Side-chain replacements in a minibinder against a PemK/MazF family toxin

The target is a PemK/MazF family toxin from a type II toxin-antitoxin system of Ferruginivarius sediminum. Its site spans helices, strands and loops, and combines aromatic and aliphatic side chains with exposed backbone groups and a few charges.

The target sequence is: MIYREWDIVVVPFPFADQNRSKRRPALVISPPALTERYGLYWLLQITSAKNHGWADDVPIEDMNAAGLPAPSVVRIPKLATVDEPVILDRKGRLAERDREAVAKVLLRYWPIANRV

The starting binder, of 94 residues, is: YLDRFLEIAADFMRRVQSARSEEEVIEVIRETLEKHGLEHLIDEVIARFRELLPLQRRLGAHEDGEAAEAQRLQSAGDFAFMAIVFKYLAEAAQ

All structures and binding changes here are computed by prediction rather than measured. Each step makes one or more replacements in the running best, and these are carried forward only if the variant improves on it.

The first step is M13N, in binder helix 1, where methionine lies against the target's Trp42 and Thr81. The predicted strength of binding grows greatly, and the variant becomes the running best. Asparagine keeps the Thr81 contact, reaches target Leu40 and hydrogen bonds to Trp42, which binder Phe5 now also touches. A short amide probably suits these strands because it pairs with the indole while taking up little room.

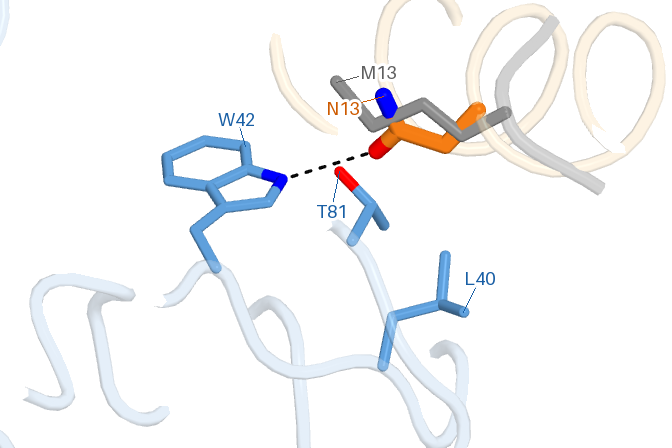
M13N is shown with target Leu40, Trp42 and Thr81, the old side chain in gray, the new one in orange and target residues in blue. Only one of the repeated predictions is pictured each time, with dashes for its possible hydrogen bonds; only those that persist from model to model count as bonds in the text.

L2F replaces a leucine at the start of helix 1 that has no lasting contact with the target. For predicted binding, it is inconsequential. The ring reaches target Pro31 and Arg115, but contacts so near the chain end may be worth little.

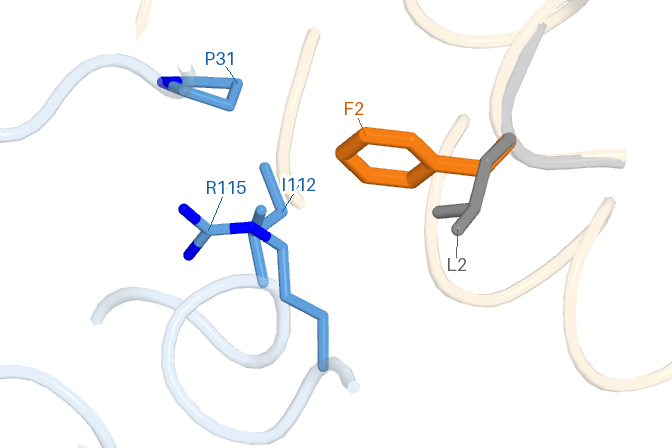
L2F is shown with target Pro31, Ile112 and Arg115.

A68V enlarges a helix 4 alanine that grazes target Pro14. The modelled complex binds about as tightly as the running best. Valine rests on target Phe13 and Pro14, and two hydrogen bonds appear elsewhere, so the contacts do not explain the lack of gain.

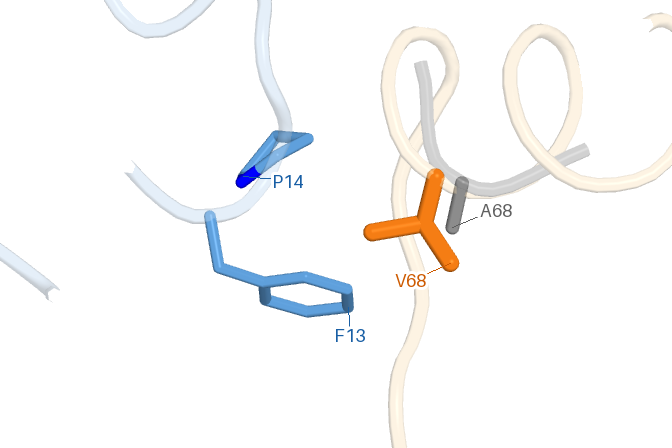
A68V is shown with target Phe13 and Pro14.

The next step combines D3Q, F79H and F86Y. Binder Asp3 forms a salt bridge with target Arg37. In helix 4, Phe79 sits among the target's Pro77, Leu79, Tyr109 and Trp110, and Phe86 covers its Pro111 and Ile112. The computed strength of binding persists. Glutamine touches Arg37 without the charge pair, tyrosine keeps the contacts of Phe86, and histidine loses Trp110 but hydrogen bonds to the target backbone at Ile76 and Pro77. Gains and losses may cancel.

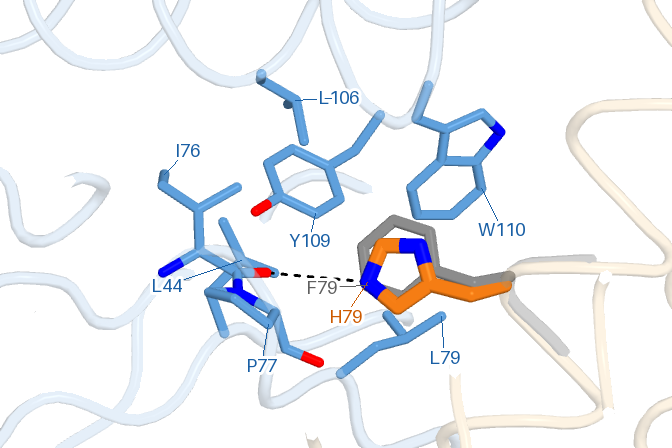
F79H is shown with target residues including Ile76, Pro77, Leu79 and Tyr109.

A10F and Q56Y replace an alanine lying against target Tyr38 and a helix 3 glutamine bonded to the backbone of target Pro77 and, through its own backbone, to target Lys78. For predicted binding, the pair is very harmful. The binder can no longer be placed reliably, so its new contacts are unknown. Either ring might crowd a closely fitted position.

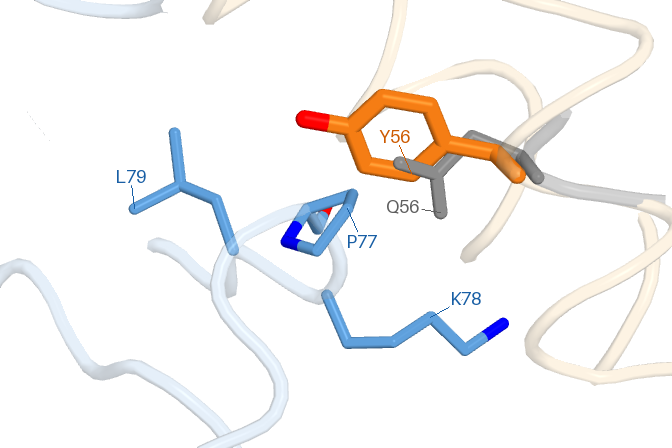
Q56Y, with the variant laid onto the earlier design's pose, is shown with target Pro77, Lys78 and Leu79.

L2F is then tried with F79Y and A83G. Binder Leu2 has no steady partner, Phe79 occupies the hydrophobic patch around target Leu79, and Ala83 brushes target Tyr109. The complex is predicted to bind more tightly than the running best, and all three replacements are carried forward. Tyrosine retains the old packing, adds target Leu106 and hydrogen bonds to the backbone of target Ile76. Binder Phe2 again meets target Pro31 and Arg115, glycine makes only glancing contact, and binder Glu63 gains a salt bridge with target Lys78. Since L2F alone is neutral, a ring that both packs and bonds is a plausible cause, although its effect cannot be separated from the others.

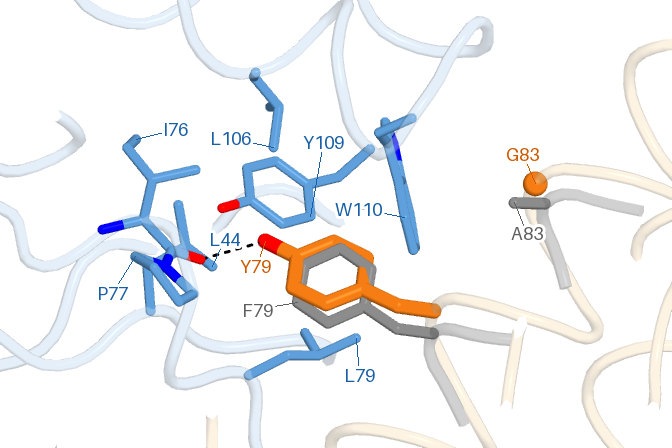
F79Y and A83G are shown with target residues including Ile76, Leu106, Tyr109 and Trp110.

L55M and K87G alter a helix 3 leucine resting on target Trp54 and a helix 4 lysine that skims target Pro111. The expected strength of binding holds steady. Methionine only grazes target Tyr109 and glycine has no stable contact, which suggests that neither original side chain is essential.

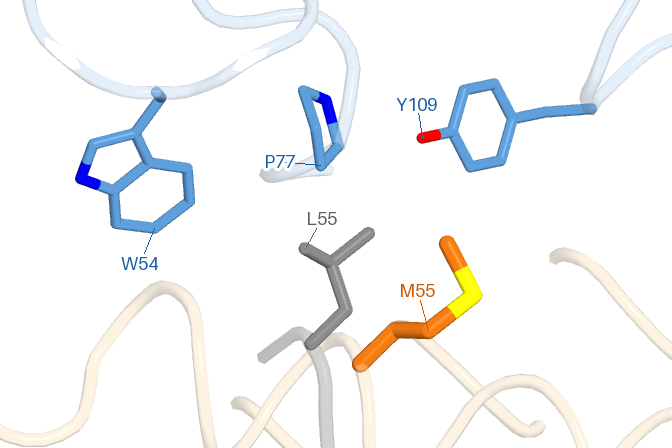
L55M is shown with target Trp54, Pro77 and Tyr109.

R48G, R58V and K87L remove three positive charges. In binder helix 3, Arg48 bonds to the backbone of target Arg108 and Arg58 lies on target Trp54, while Lys87 is at the edge of target Pro111. The combination is harmful to modelled binding. None of the new residues holds a target contact. The lost arginine interactions are a likely cause, and glycine may also loosen the helix.

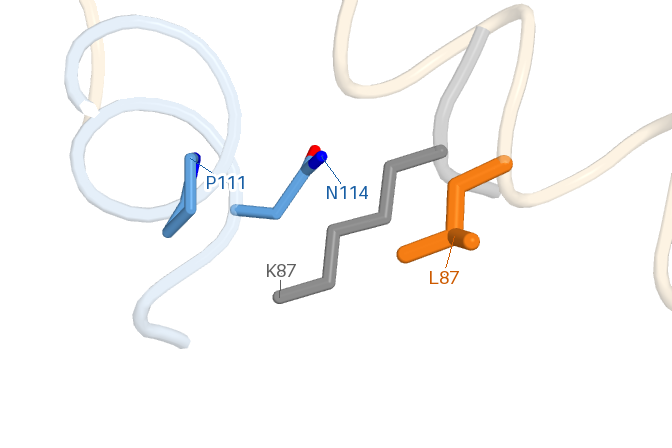
K87L is shown with target Pro111 and Asn114.

L6F, R48Y and F86L come next. Binder Leu6 fits among target Pro31, Ala33, Leu34 and Trp42, Arg48 holds its backbone bond, and Phe86 touches target Pro111, Ile112 and Arg115. The computed complex binds less tightly than the running best. The new phenylalanine trades Leu34 for target Tyr38, tyrosine bonds to the backbone of target Tyr109, and leucine keeps only Ile112. Binder Phe2 and Phe5 also lose contacts, perhaps because the added bulk displaces helix 1.

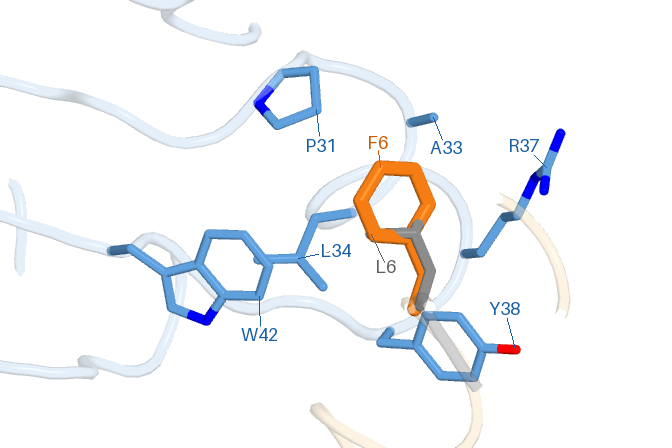
L6F is shown with target residues including Pro31, Leu34, Tyr38 and Trp42.

L52E, R58L and S75T replace a leucine on target Tyr109, the arginine on target Trp54 and a helix 4 serine bonded to the target backbone at Pro77 and Leu79. The predicted strength of binding shrinks. Glutamate scarcely reaches Tyr109, leucine leaves Trp54, and threonine adds packing but keeps only the Leu79 bond. The salt bridge from binder Glu63 also disappears, so several losses may contribute.

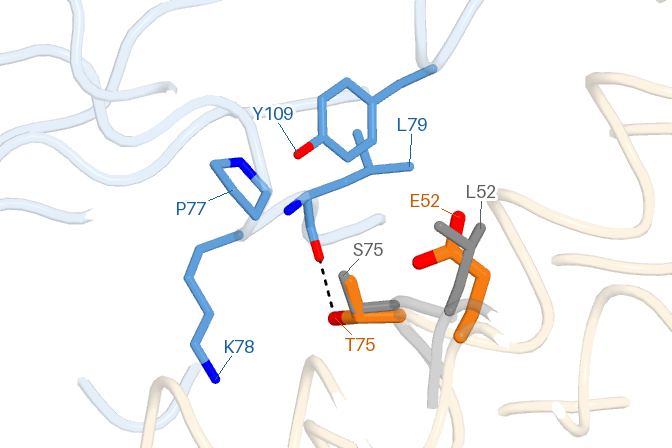
S75T and L52E are shown with target Pro77, Lys78, Leu79 and Tyr109.

Q56H and L59E change the glutamine bonded to target Pro77 and a helix 3 leucine nestled against target Trp54, Pro77 and Lys78. Their computed effect on binding is harmful. Histidine preserves the hydrogen bond, whereas glutamate stays only with Trp54, adding a bond through its backbone. Placing a charge on a largely nonpolar surface seems the likelier cost.

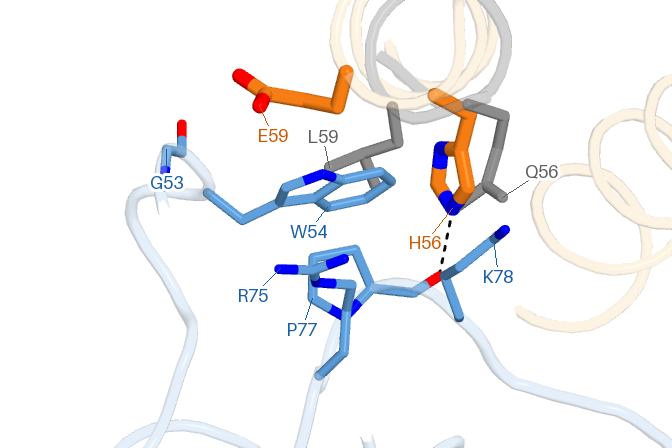
L59E and Q56H are shown with target residues including Trp54, Pro77 and Lys78.

A10I, Q71E and F86W replace the alanine on target Tyr38, a helix 4 glutamine lightly touching target Pro14, Phe15 and Leu79, and the phenylalanine over target Pro111, Ile112 and Arg115. The complex is expected to bind less tightly than the running best. Isoleucine reaches target Leu40 as binder Asn13 and Arg14 lose it, glutamate settles on Pro14 and Phe15, and tryptophan misses Arg115. Crowding at binder position 10 would fit the A10F variant too, but neither step isolates it.

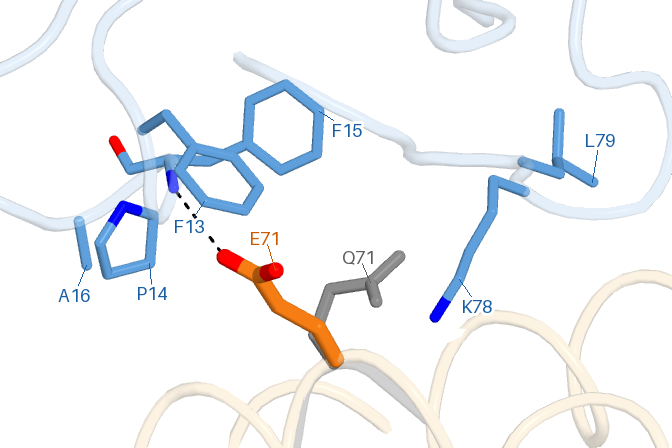
Q71E is shown with target residues including Pro14, Phe15 and Leu79.

Q56N shortens the amide side chain that bonds to the backbone of target Pro77. The modelled strength of binding stays about the same. Asparagine keeps that bond and adds others to target Lys78, while binder Met82 loses target Trp110. Either amide apparently meets the need here.

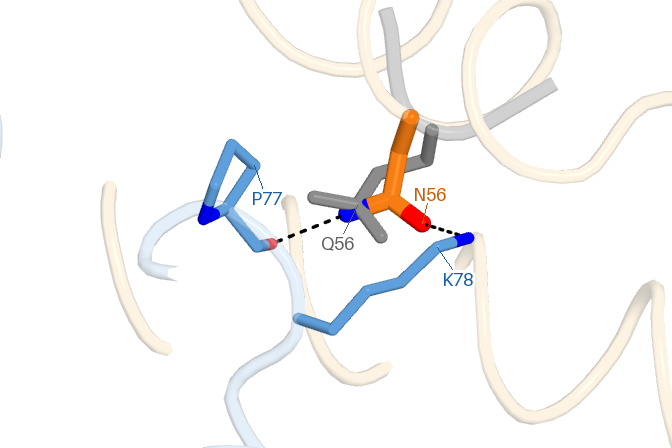
Q56N is shown with target Pro77 and Lys78.

Q74H and F86Q, both in helix 4, replace a glutamine with no regular target contact and the ring over target Pro111, Ile112 and Arg115. For predicted binding, the pair is beneficial, and it enters the running best. Binder Gln86 stays on Ile112 and hydrogen bonds to target Trp110, which binder Phe5 now touches as well. Histidine remains unengaged, so the new amide-indole bond is the more likely explanation, though an indirect effect of His74 is possible.

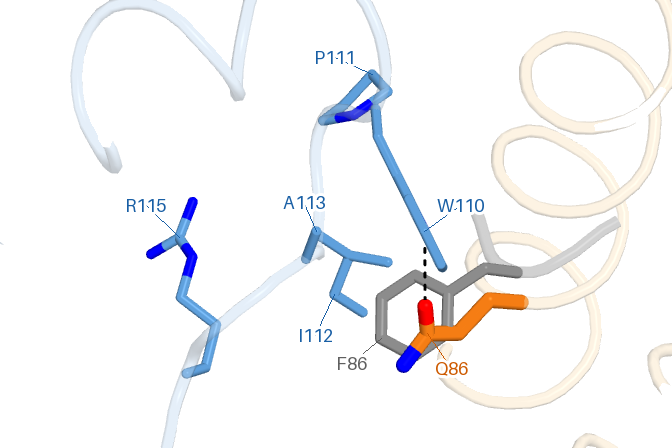
F86Q is shown with target residues including Trp110, Pro111 and Ile112.

R48V replaces the arginine bonded to the backbone of target Arg108. The modelled complex binds less tightly than the running best. Valine makes no lasting contact, and its short nonpolar side chain cannot donate a hydrogen bond. This single replacement supports a role for the arginine in the earlier losses involving R48G and R48Y.

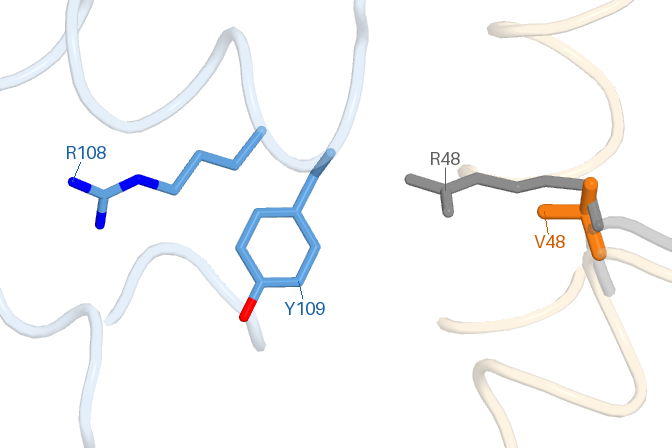
R48V is shown with target Arg108 and Tyr109.

N13E and Y79V replace the asparagine bonded to target Trp42 and the tyrosine that reaches across the hydrophobic patch to target Ile76. The predicted strength of binding shrinks sharply. Glutamate bonds to target Thr81 instead of Trp42, valine touches only target Leu79 and Tyr109, and binder Arg14 loses target Tyr38 and Leu40. Two anchors probably weaken together, in unknown proportion.

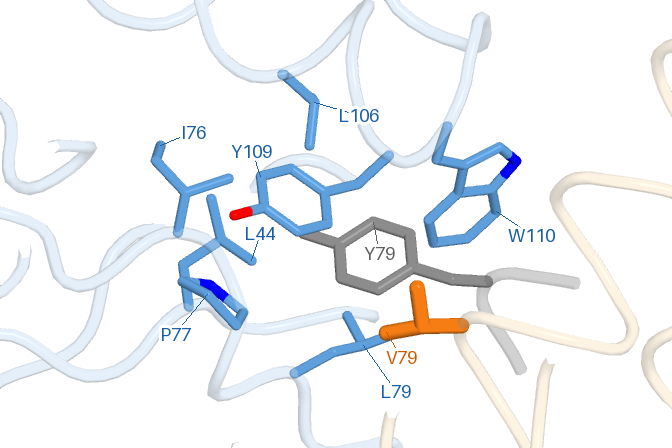
Y79V is shown with target residues including Ile76, Leu79, Tyr109 and Trp110.

The best design overall carries L2F, M13N, Q74H, F79Y, A83G and F86Q. It is predicted to bind far better than the start, with a confidently modelled interface.

Its sequence is: YFDRFLEIAADFNRRVQSARSEEEVIEVIRETLEKHGLEHLIDEVIARFRELLPLQRRLGAHEDGEAAEAQRLHSAGDYAFMGIVQKYLAEAAQ

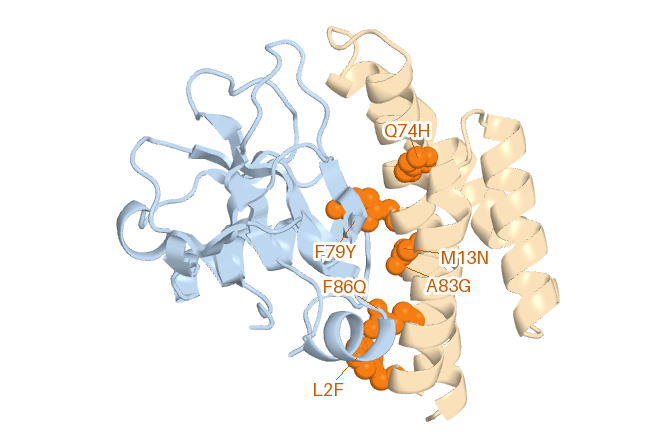
The final complex is shown with the target in pale blue, the binder in pale orange and the side chains that differ from the start as orange spheres.

The predictions favor a binder that sets hydrogen bonds within hydrophobic packing. The clearest preferences, each tested alone, are asparagine at position 13 against target Trp42 and arginine at 48 against the backbone of target Arg108. Combined replacements point to tyrosine at 79, reaching target Ile76, and glutamine at 86, paired with target Trp110. Either amide serves at 56. With less certainty, the predictions favor keeping leucines at 6, 52 and 59, arginine at 58, alanine at 10 and serine at 75. They disfavor a short nonpolar residue at 48, and variants that include bulk at 6 or 10, tyrosine at 56, valine at 79, or glutamate at 13, 52, 59 or 71.